# Side-chain replacements in a minibinder against a DUF1579 protein

The target is a DUF1579 domain-containing protein from the Bacteroidota/Chlorobiota group.

Target sequence: METQEIAHNHLDKFVGKWNTQGLVLPTNTSAGIEVKGSDTYEWLPGGYFLLHKVDVSIGDDKVQTFEVIGLDKDANHYTMQHYDNKGNSGSMTATLADDLWIFKGESLLFKGRFSEEDTVFSGVWEQLNKEKVWTPYMNIKLSRDLS

Starting binder sequence: NEELEEELESLENQLEFMARQIYAFREYAEEKAEEGDEDAEENLEILPIMIEKFREVYEQYLDVREEYLESQ

Computed backbone of the complex, before any changes:
């Protein structure tokens, strides 16, 4: 009861529509690539799972994914299951500690937090390079869409 | 085998969790379709993908369960 209510409150901050801006960081061999579009979050029926829809363009590439987020061990741990309309699926885990959200998969890691009275959610995606070192890959900023 | 028992329990929990997610998402997708939401078709295209992932985990569960039973 208390754990599920606390988790609901933590996830509830995401609910709504967000304008997405970001940048795939330049490398020695490639220019930076603009990310833009929208992210939406809404509760599924029952209030136990949060549905996250990603609808962005990374340069000319259109990215559309559906992600279902739910409580895991306790109110600081969540599962994230993603699916796209091309048959791909995967999972990540999310942890929340000291207002920092960490999303972790096998080779991707996101660290971000809310700011501006919860109207901005922003952070950095990192990826594991060939030398097994986590390196920044993409900056992301979600700004709440009040329109 | 204690290792196999732990793996079975983990897979059972994962399957229950996924089943609950699929059920909730199906209700959502049906509601959006009834409302004529413009994303309705895309939602419904995701549902079979979720179900296929569930089947993959279920097959893994069955394989481990068979191994466990043979170890008894």
């Amino acid at each position: 009861m208390e754990t599920q209510e606390i988790a609901h409150n933590h996830l509830d901050k995401f609910v709504g529509k967000w304008n997405t801006q970001g940048l795939v960081l330049p490398t020695n061999t490639s220019a930076g690539i603009e990310v833009k579009g929208s992210d939406t979050y809404e509760w599924l029926p029952g209030g136990y799972f949060l549905l996250h829809k990603v609808d962005v363009s990374i340069g000319d590439d259109k990215v559309q994914t559906f992600e279902v987020i739910g409580l895991d061990k306790d109110a600081n741990h969540y599962t994230m299951q993603h699916y796209d309309n091309k048959g791909n699926s995967g999972s990540m885990t999310a942890t929340l500690a000291d207002d920092l959200w960490i999303f972790k998969g096998e080779s991707l890691l996101f660290k971000g937090r809310f700011s501006e009275e919860d109207t901005v959610f922003s952070g950095v995606w990192e990826q594991l390079n060939k030398e097994k070192v986590w390196t920044p890959y993409m900056n992301i900023k979600l700004s709440r869409d009040l329109s | 085998n204690e290792e196999l028992e732990e793996e079975l329990e983990s897979l059972e929990n994962q399957l229950e969790f996924m089943a609950r997610q699929i059920y909730a998402f199906r209700e959502y997708a049906e509601e959006k379709a009834e409302e004529g939401d413009e994303d309705a078709e895309e939602n419904l295209e995701i549902l079979p993908i979720m179900i296929e992932k569930f089947r993959e985990v279920y097959e893994q569960y069955l394989d481990v369960r068979e191994e466990y039973l043979e170890s008894q």

All structures and interface effects described here are computational predictions, not measurements.

## Glu27Ala/Ile49Met

With the starting sequence as the parent, Glu27Ala/Ile49Met keeps predicted affinity near baseline. On the binder's first helix, Ala27 rests against target Pro45 as the glutamate does, so this contact appears not to need a charge. On the second helix, Met49 retains the isoleucine's contacts with target Tyr83 and Gly87 but loses Asn85. Neither replacement is kept.

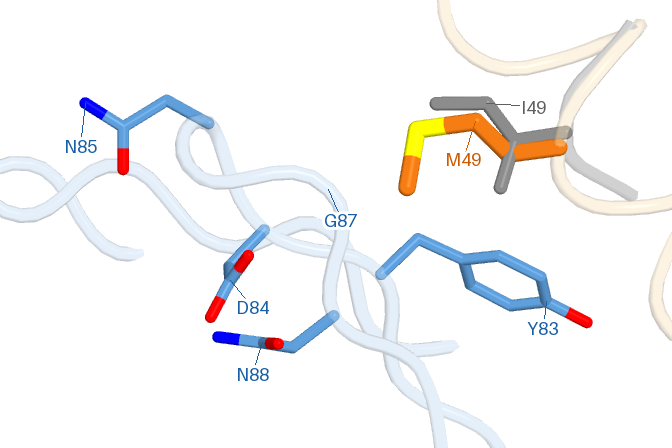
Ile49Met, with the old side chain in gray, the new one in orange, and target residues including Tyr83, Asn85 and Gly87 in blue. In every panel, a dashed line is a polar contact in that particular model; a bond that most other predictions lack is treated as absent in the text.

## Glu27Met/Asn43Arg

Computed scoring places Glu27Met/Asn43Arg far below the parent sequence, which stays. In the parent, Glu27 touches target Pro45, and Asn43 on the second helix hydrogen-bonds to target Lys53. The design cannot be placed reliably on the target. Repulsion between arginine and that lysine is plausible but unconfirmed.

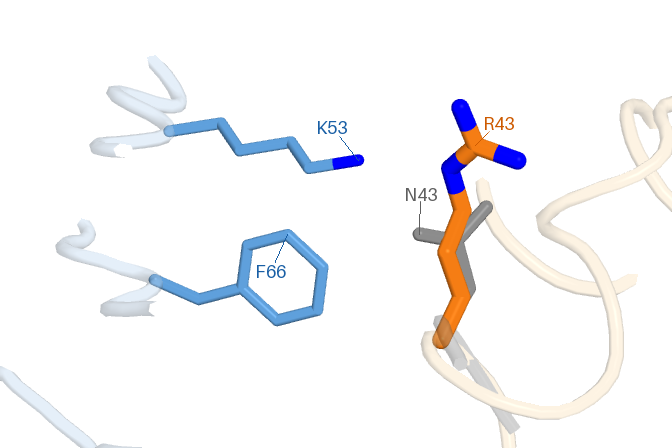
Asn43Arg beside target Lys53 and Phe66.

## Asn43Glu/Ile49Val

The model predicts greatly impaired binding for Asn43Glu/Ile49Val, and both replacements are dropped. Binder Glu43 trades the hydrogen bond to target Lys53 for a salt bridge and touches target Phe66, while the shorter Val49 keeps target Tyr83 but loses Asn85 and Gly87.

Existing salt bridges disappear, from binder Lys32 to target Glu42 and from binder Asp39 to target Lys53, and Lys32 now lies near that like-charged lysine. The disturbed charge network, the reduced packing or both may outweigh the new pair.

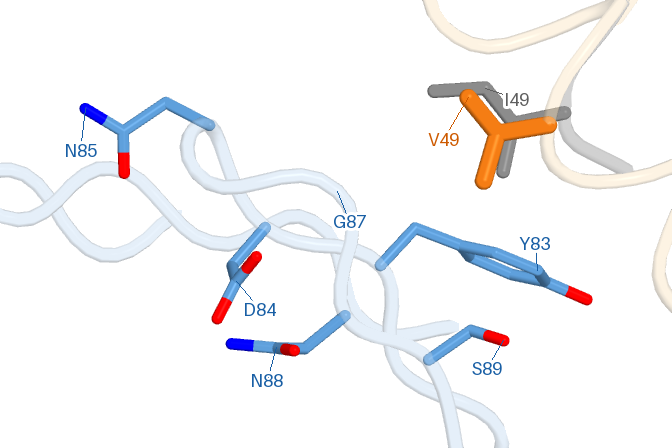
Ile49Val near target Tyr83, Asn85 and Gly87.

## Ala24Met/Met50Glu

With Ala24Met/Met50Glu in place, predicted engagement is far worse than for the parent sequence, which is retained. The parent's Ala24 sits against target Leu44 and its Met50 against target Tyr83, but the design yields no dependable complex. Crowding at position 24 and a charge at a packing site are both possible causes.

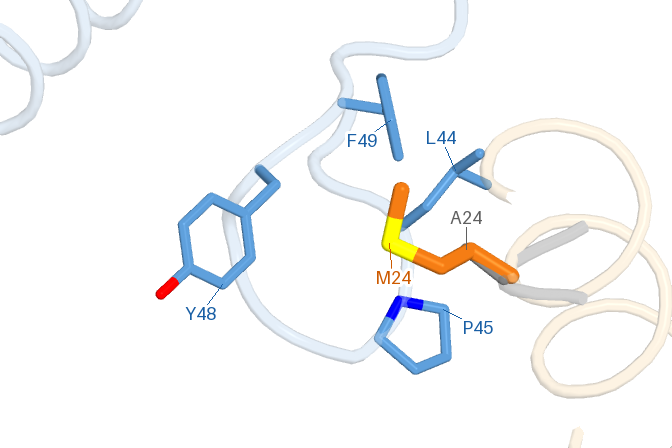
Ala24Met, laid onto the parent's pose, near target Leu44, Pro45, Tyr48 and Phe49.

## Tyr28Gln/Ile46Val

For predicted binding, Tyr28Gln/Ile46Val is very harmful and is discarded. Binder Tyr28 hydrogen-bonds to target Glu42 and Lys53 and lies against Leu44, Pro45 and Leu51. Binder Ile46 contacts target Phe66, Tyr83, Asp84 and Asn85. The design's placement is too uncertain to assign new contacts, although glutamine would presumably cover less nonpolar surface than the ring.

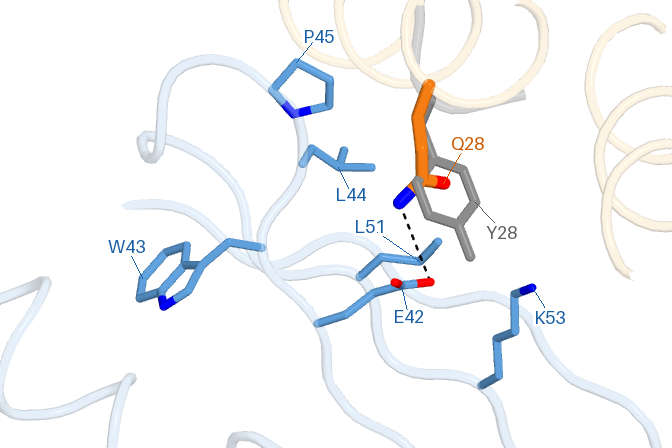
Tyr28Gln among target Glu42, Leu44, Pro45, Leu51 and Lys53.

## Gln21Ala

Relative to the parent sequence, Gln21Ala raises predicted affinity and is carried forward. Alanine at this first-helix position touches target Phe49 and Val68, as glutamine does. Elsewhere, binder Phe17 gains target Gln81, binder Lys53 gains target Tyr83 and Ser89, and binder Ile46 loses Tyr83. Removing a polar amide from a hydrophobic patch probably lowers the cost of shedding water and may let the helices settle differently.

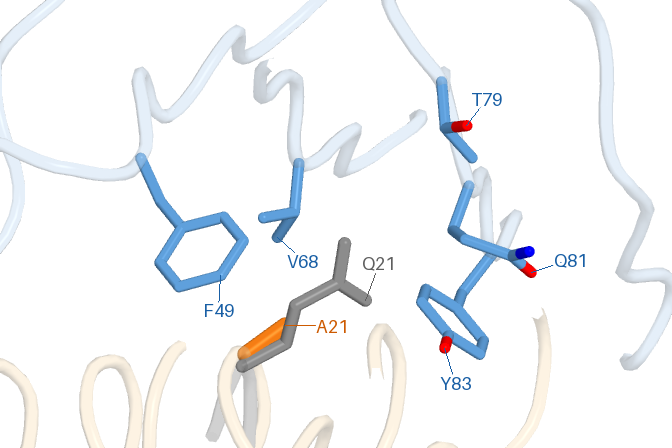
Gln21Ala with target Phe49, Val68, Thr79, Gln81 and Tyr83.

## Glu16Gln/Lys53Leu

Computed scoring puts Glu16Gln/Lys53Leu about level with the parent sequence, and it is not adopted. Binder Gln16 gives up the glutamate's salt bridge to target Lys73, and binder Leu53 keeps target Tyr83 but loses Ser89. Neither lost contact appears essential.

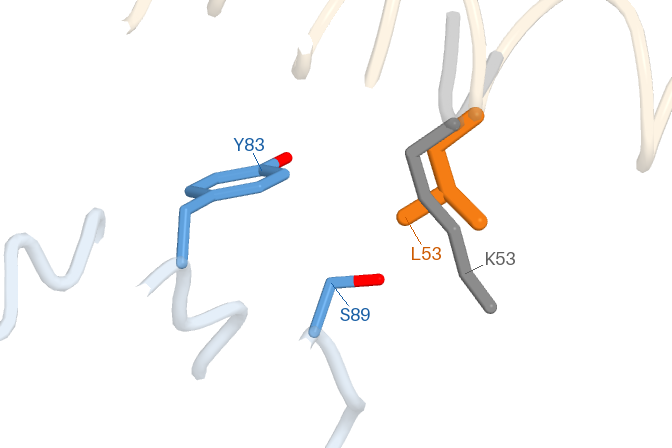
Binder Lys53Leu beside target Tyr83 and Ser89.

## Arg20Trp/Ile46Leu

The model predicts essentially unaltered binding for Arg20Trp/Ile46Leu, so the parent sequence stands. Binder Trp20 lies against target Phe49, as the arginine does, and reaches no new partner. Binder Leu46 keeps target Phe66 and adds Tyr83, while binder Phe17 loses target Gln81. These shifts may be minor or may cancel.

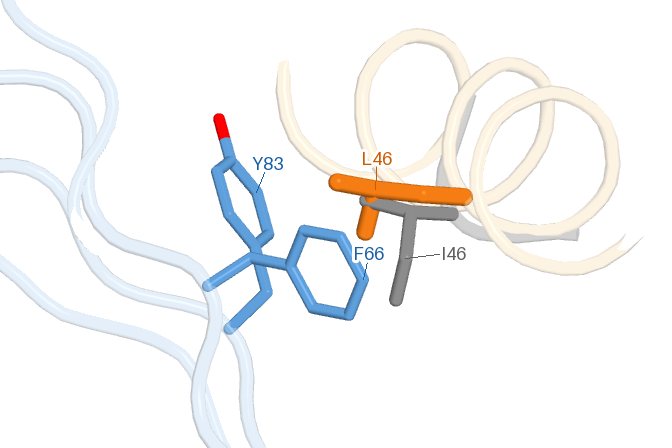
Ile46Leu beside target Phe66 and Tyr83.

## Tyr28Phe

With Tyr28Phe in place, the target is predicted to be engaged about as well as by the parent sequence. Phenylalanine loses the hydrogen bonds to target Glu42 and Lys53 but preserves packing against target Glu42, Leu44, Pro45 and Leu51. The ring therefore seems to matter more than the hydroxyl, whose bonds may only repay those it gives up with water. Tyr28 stays.

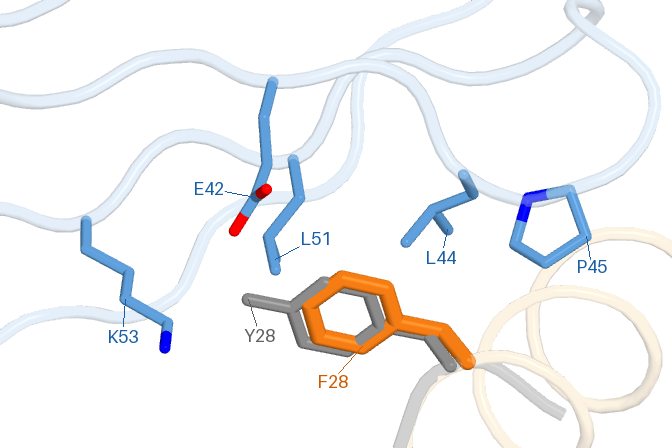
Tyr28Phe among target Glu42, Leu44, Pro45, Leu51 and Lys53.

## Ala24Ser/Ile46Ala

For modelled binding, Ala24Ser/Ile46Ala is of little consequence and is not kept. Binder Ser24 still meets target Leu44, and binder Ala46 still meets target Phe66. Small side chains appear sufficient for both contacts.

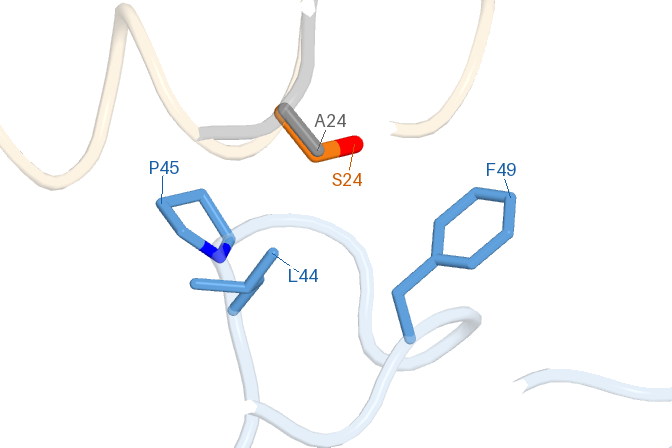
Ala24Ser near target Leu44, Pro45 and Phe49.

## Asn13Ser/Phe17Trp

Against the parent baseline, Asn13Ser/Phe17Trp raises predicted affinity, and the design becomes the parent sequence. On the first helix, Ser13 loses the asparagine's glancing contact with target Lys73 and Asp74. Trp17 keeps the phenylalanine's contacts with target Phe49, Gly70, Thr79 and Gln81, adds Val68, and hydrogen-bonds to the backbone of Leu71.

The indole offers a broader surface and an NH donor that phenylalanine lacks, which could explain the gain, although this design does not separate the replacements. Elsewhere, binder Tyr28 regains packing with target Lys53, binder Ile46 regains target Tyr83, and binder Lys53 leaves target Tyr83 and Ser89.

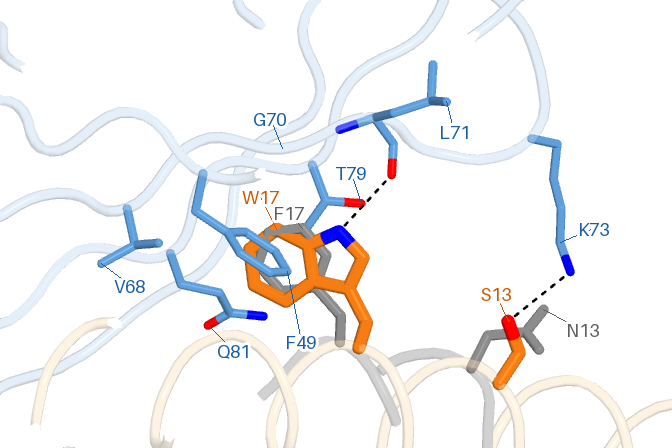
Phe17Trp and Asn13Ser with target Phe49, Val68, Gly70, Leu71, Lys73, Thr79 and Gln81.

## Ile46Val

Computed scoring places Ile46Val roughly level with the parent sequence, which keeps isoleucine. Valine holds target Phe66 and Tyr83 and loses Asp84. This tolerance suggests that Tyr28Gln is the main liability in Tyr28Gln/Ile46Val, although the parents differ.

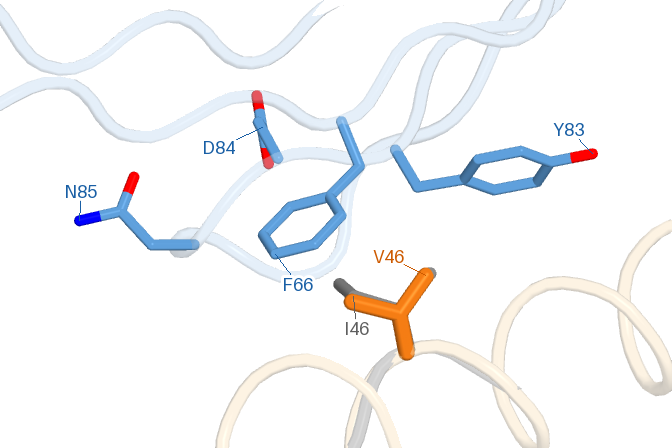
Ile46Val near target Phe66, Tyr83, Asp84 and Asn85.

## Glu42Asn

The model predicts little change in binding for binder Glu42Asn, and it is not adopted. The second-helix glutamate hydrogen-bonds to target Gln64, whereas asparagine only grazes target Phe66 and Asn85. That bond appears to contribute little.

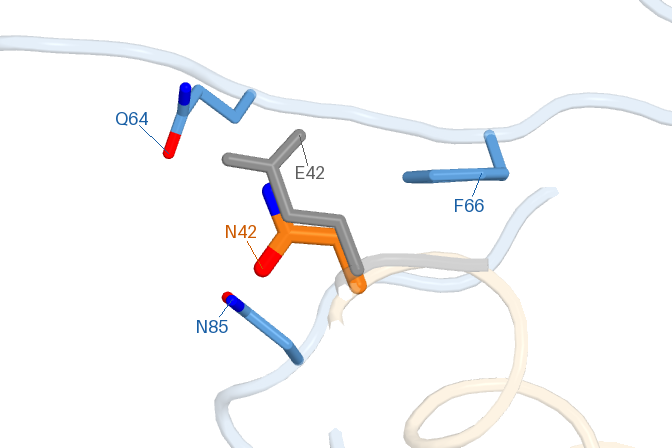
Binder Glu42Asn near target Gln64, Phe66 and Asn85.

## Ala24Leu/Met50Trp

With Ala24Leu/Met50Trp in place, predicted engagement is far poorer than for the parent sequence, and the design is rejected. Binder Leu24 extends from target Leu44 to Pro45 and Phe49. Binder Trp50 keeps target Tyr83, adds a hydrogen bond to it and reaches Val68. Binder Met18, Lys32 and Lys53 gain contacts with target Gln81, Glu42 and Tyr83, respectively, while binder Tyr28 loses its packing with target Lys53.

These mostly added contacts do not explain the decline. Both designs that enlarge position 24 fare badly, but both also replace Met50, so the cause is unresolved.

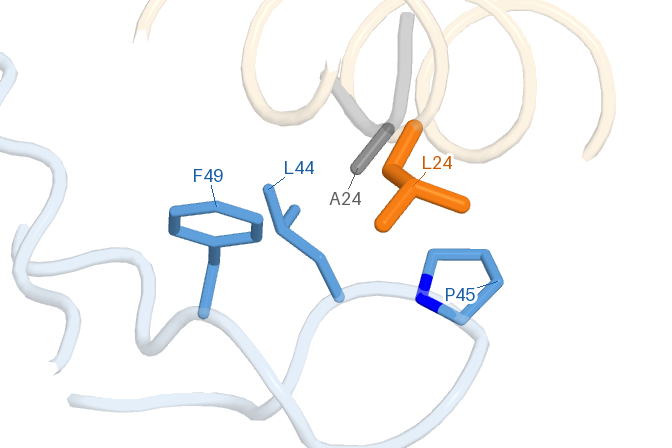
Ala24Leu beside target Leu44, Pro45 and Phe49.

## Arg55Lys

For predicted binding, Arg55Lys is inconsequential and is not kept. Neither residue at this second-helix position makes lasting contact with the target, and the charge is conserved.

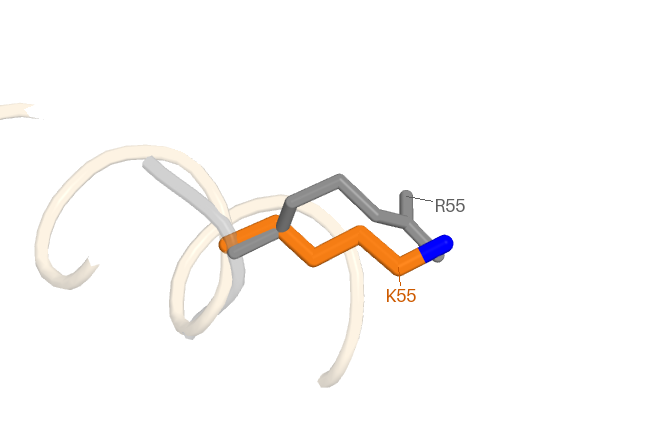
Arg55Lys, with no target residue near enough to be drawn.

## Trp17Asn/Ile46Tyr

Compared with the parent sequence, Trp17Asn/Ile46Tyr lowers predicted affinity and is dropped. Binder Asn17 hydrogen-bonds to target Thr79 but loses all the indole's packing and its bond to target Leu71. Binder Tyr46 keeps target Phe66 and Tyr83 but loses Asp84. Binder Tyr28 also parts from target Lys53, while binder Lys32 pairs with target Glu42 and binder Lys53 touches target Tyr83. Lost aromatic surface at position 17 is the likelier cause, though Tyr46 may contribute.

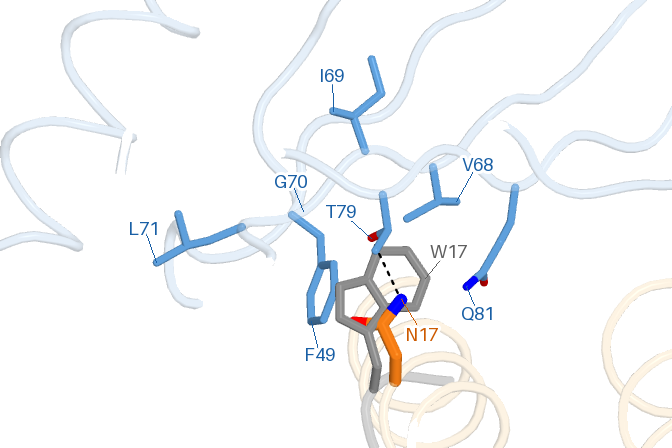
Trp17Asn among target Phe49, Val68, Gly70, Leu71, Thr79 and Gln81.

## Asp39Ser

Computed scoring leaves Asp39Ser about even with the parent sequence, which is unchanged. In this parent, Asp39 on the second helix only brushes target Lys53, as does serine, so there is apparently little to lose with the charge.

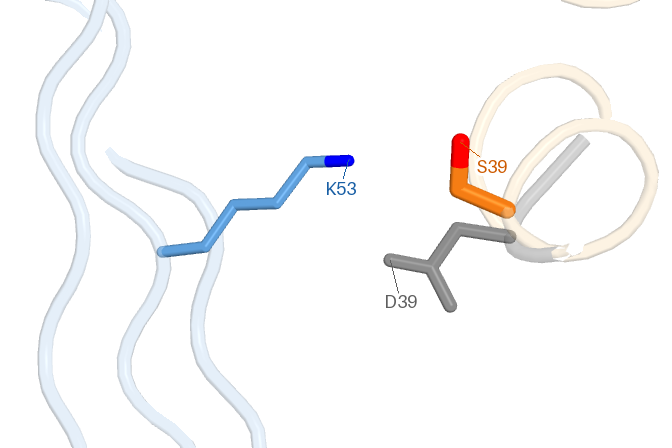
Asp39Ser near target Lys53.

## Ser13Asn

The model predicts similar binding for Ser13Asn, and Ser13 is retained. The restored asparagine touches target Lys73, and binder Glu16 forms a salt bridge to the same residue, without evident benefit. Because this reversal leaves Trp17 in place, it points to Phe17Trp as the source of the earlier paired gain.

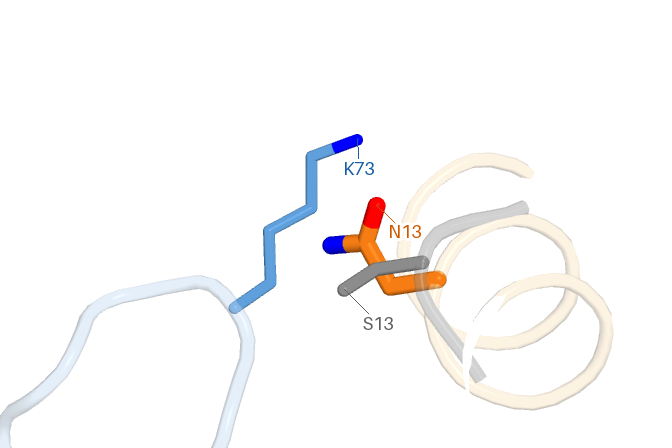
Ser13Asn near target Lys73.

## Asp39Gly

With Asp39Gly in place, predicted engagement roughly matches that of the parent sequence, and the replacement is not kept. Glycine loses the marginal contact with target Lys53, while binder Lys32 gains a salt bridge to target Glu42. As with serine, the result suggests that the aspartate is dispensable here.

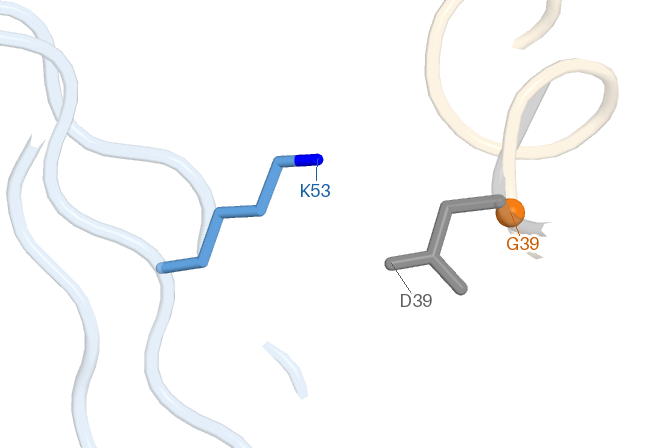
Asp39Gly near target Lys53.

## The resulting binder and the target's preferences

The best design carries Asn13Ser/Phe17Trp/Gln21Ala. It is predicted to bind better than the starting sequence, with a confidently modelled interface.

Final binder sequence: NEELEEELESLESQLEWMARAIYAFREYAEEKAEEGDEDAEENLEILPIMIEKFREVYEQYLDVREEYLESQ

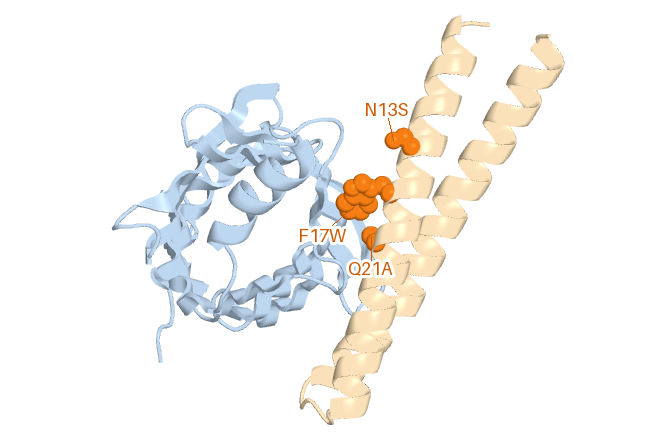
The whole final complex, with the target in pale blue, the binder in pale orange, and the side chains that differ from the start as orange spheres.

The predictions favor a first helix that combines large aromatic residues with small ones. Position 17 does best with tryptophan, which covers the target surface around Phe49, Val68 and Gly70 and bonds to the Leu71 backbone. Position 21 prefers alanine to glutamine beside target Phe49. Position 28 appears to need an aromatic ring, tyrosine or phenylalanine, over target Leu44, Pro45 and Leu51, while position 24 accepts alanine or serine. Binder Phe25 contacts target Leu44, Leu51 and Phe66, but its importance is untested.

On the second helix, the predictions support keeping Asn43 opposite target Lys53 and hydrophobic residues at 46, 49 and 50 around target Phe66 and Tyr83. Position 46 tolerates several aliphatic sizes, and the polar contacts at binder positions 13, 16, 39 and 42 appear to matter little.

The predictions disfavor polar amides in place of the rings at 17 and 28, a charge at 43, and bulk at 24 combined with glutamate or tryptophan at 50, although each of these cautions rests on paired replacements.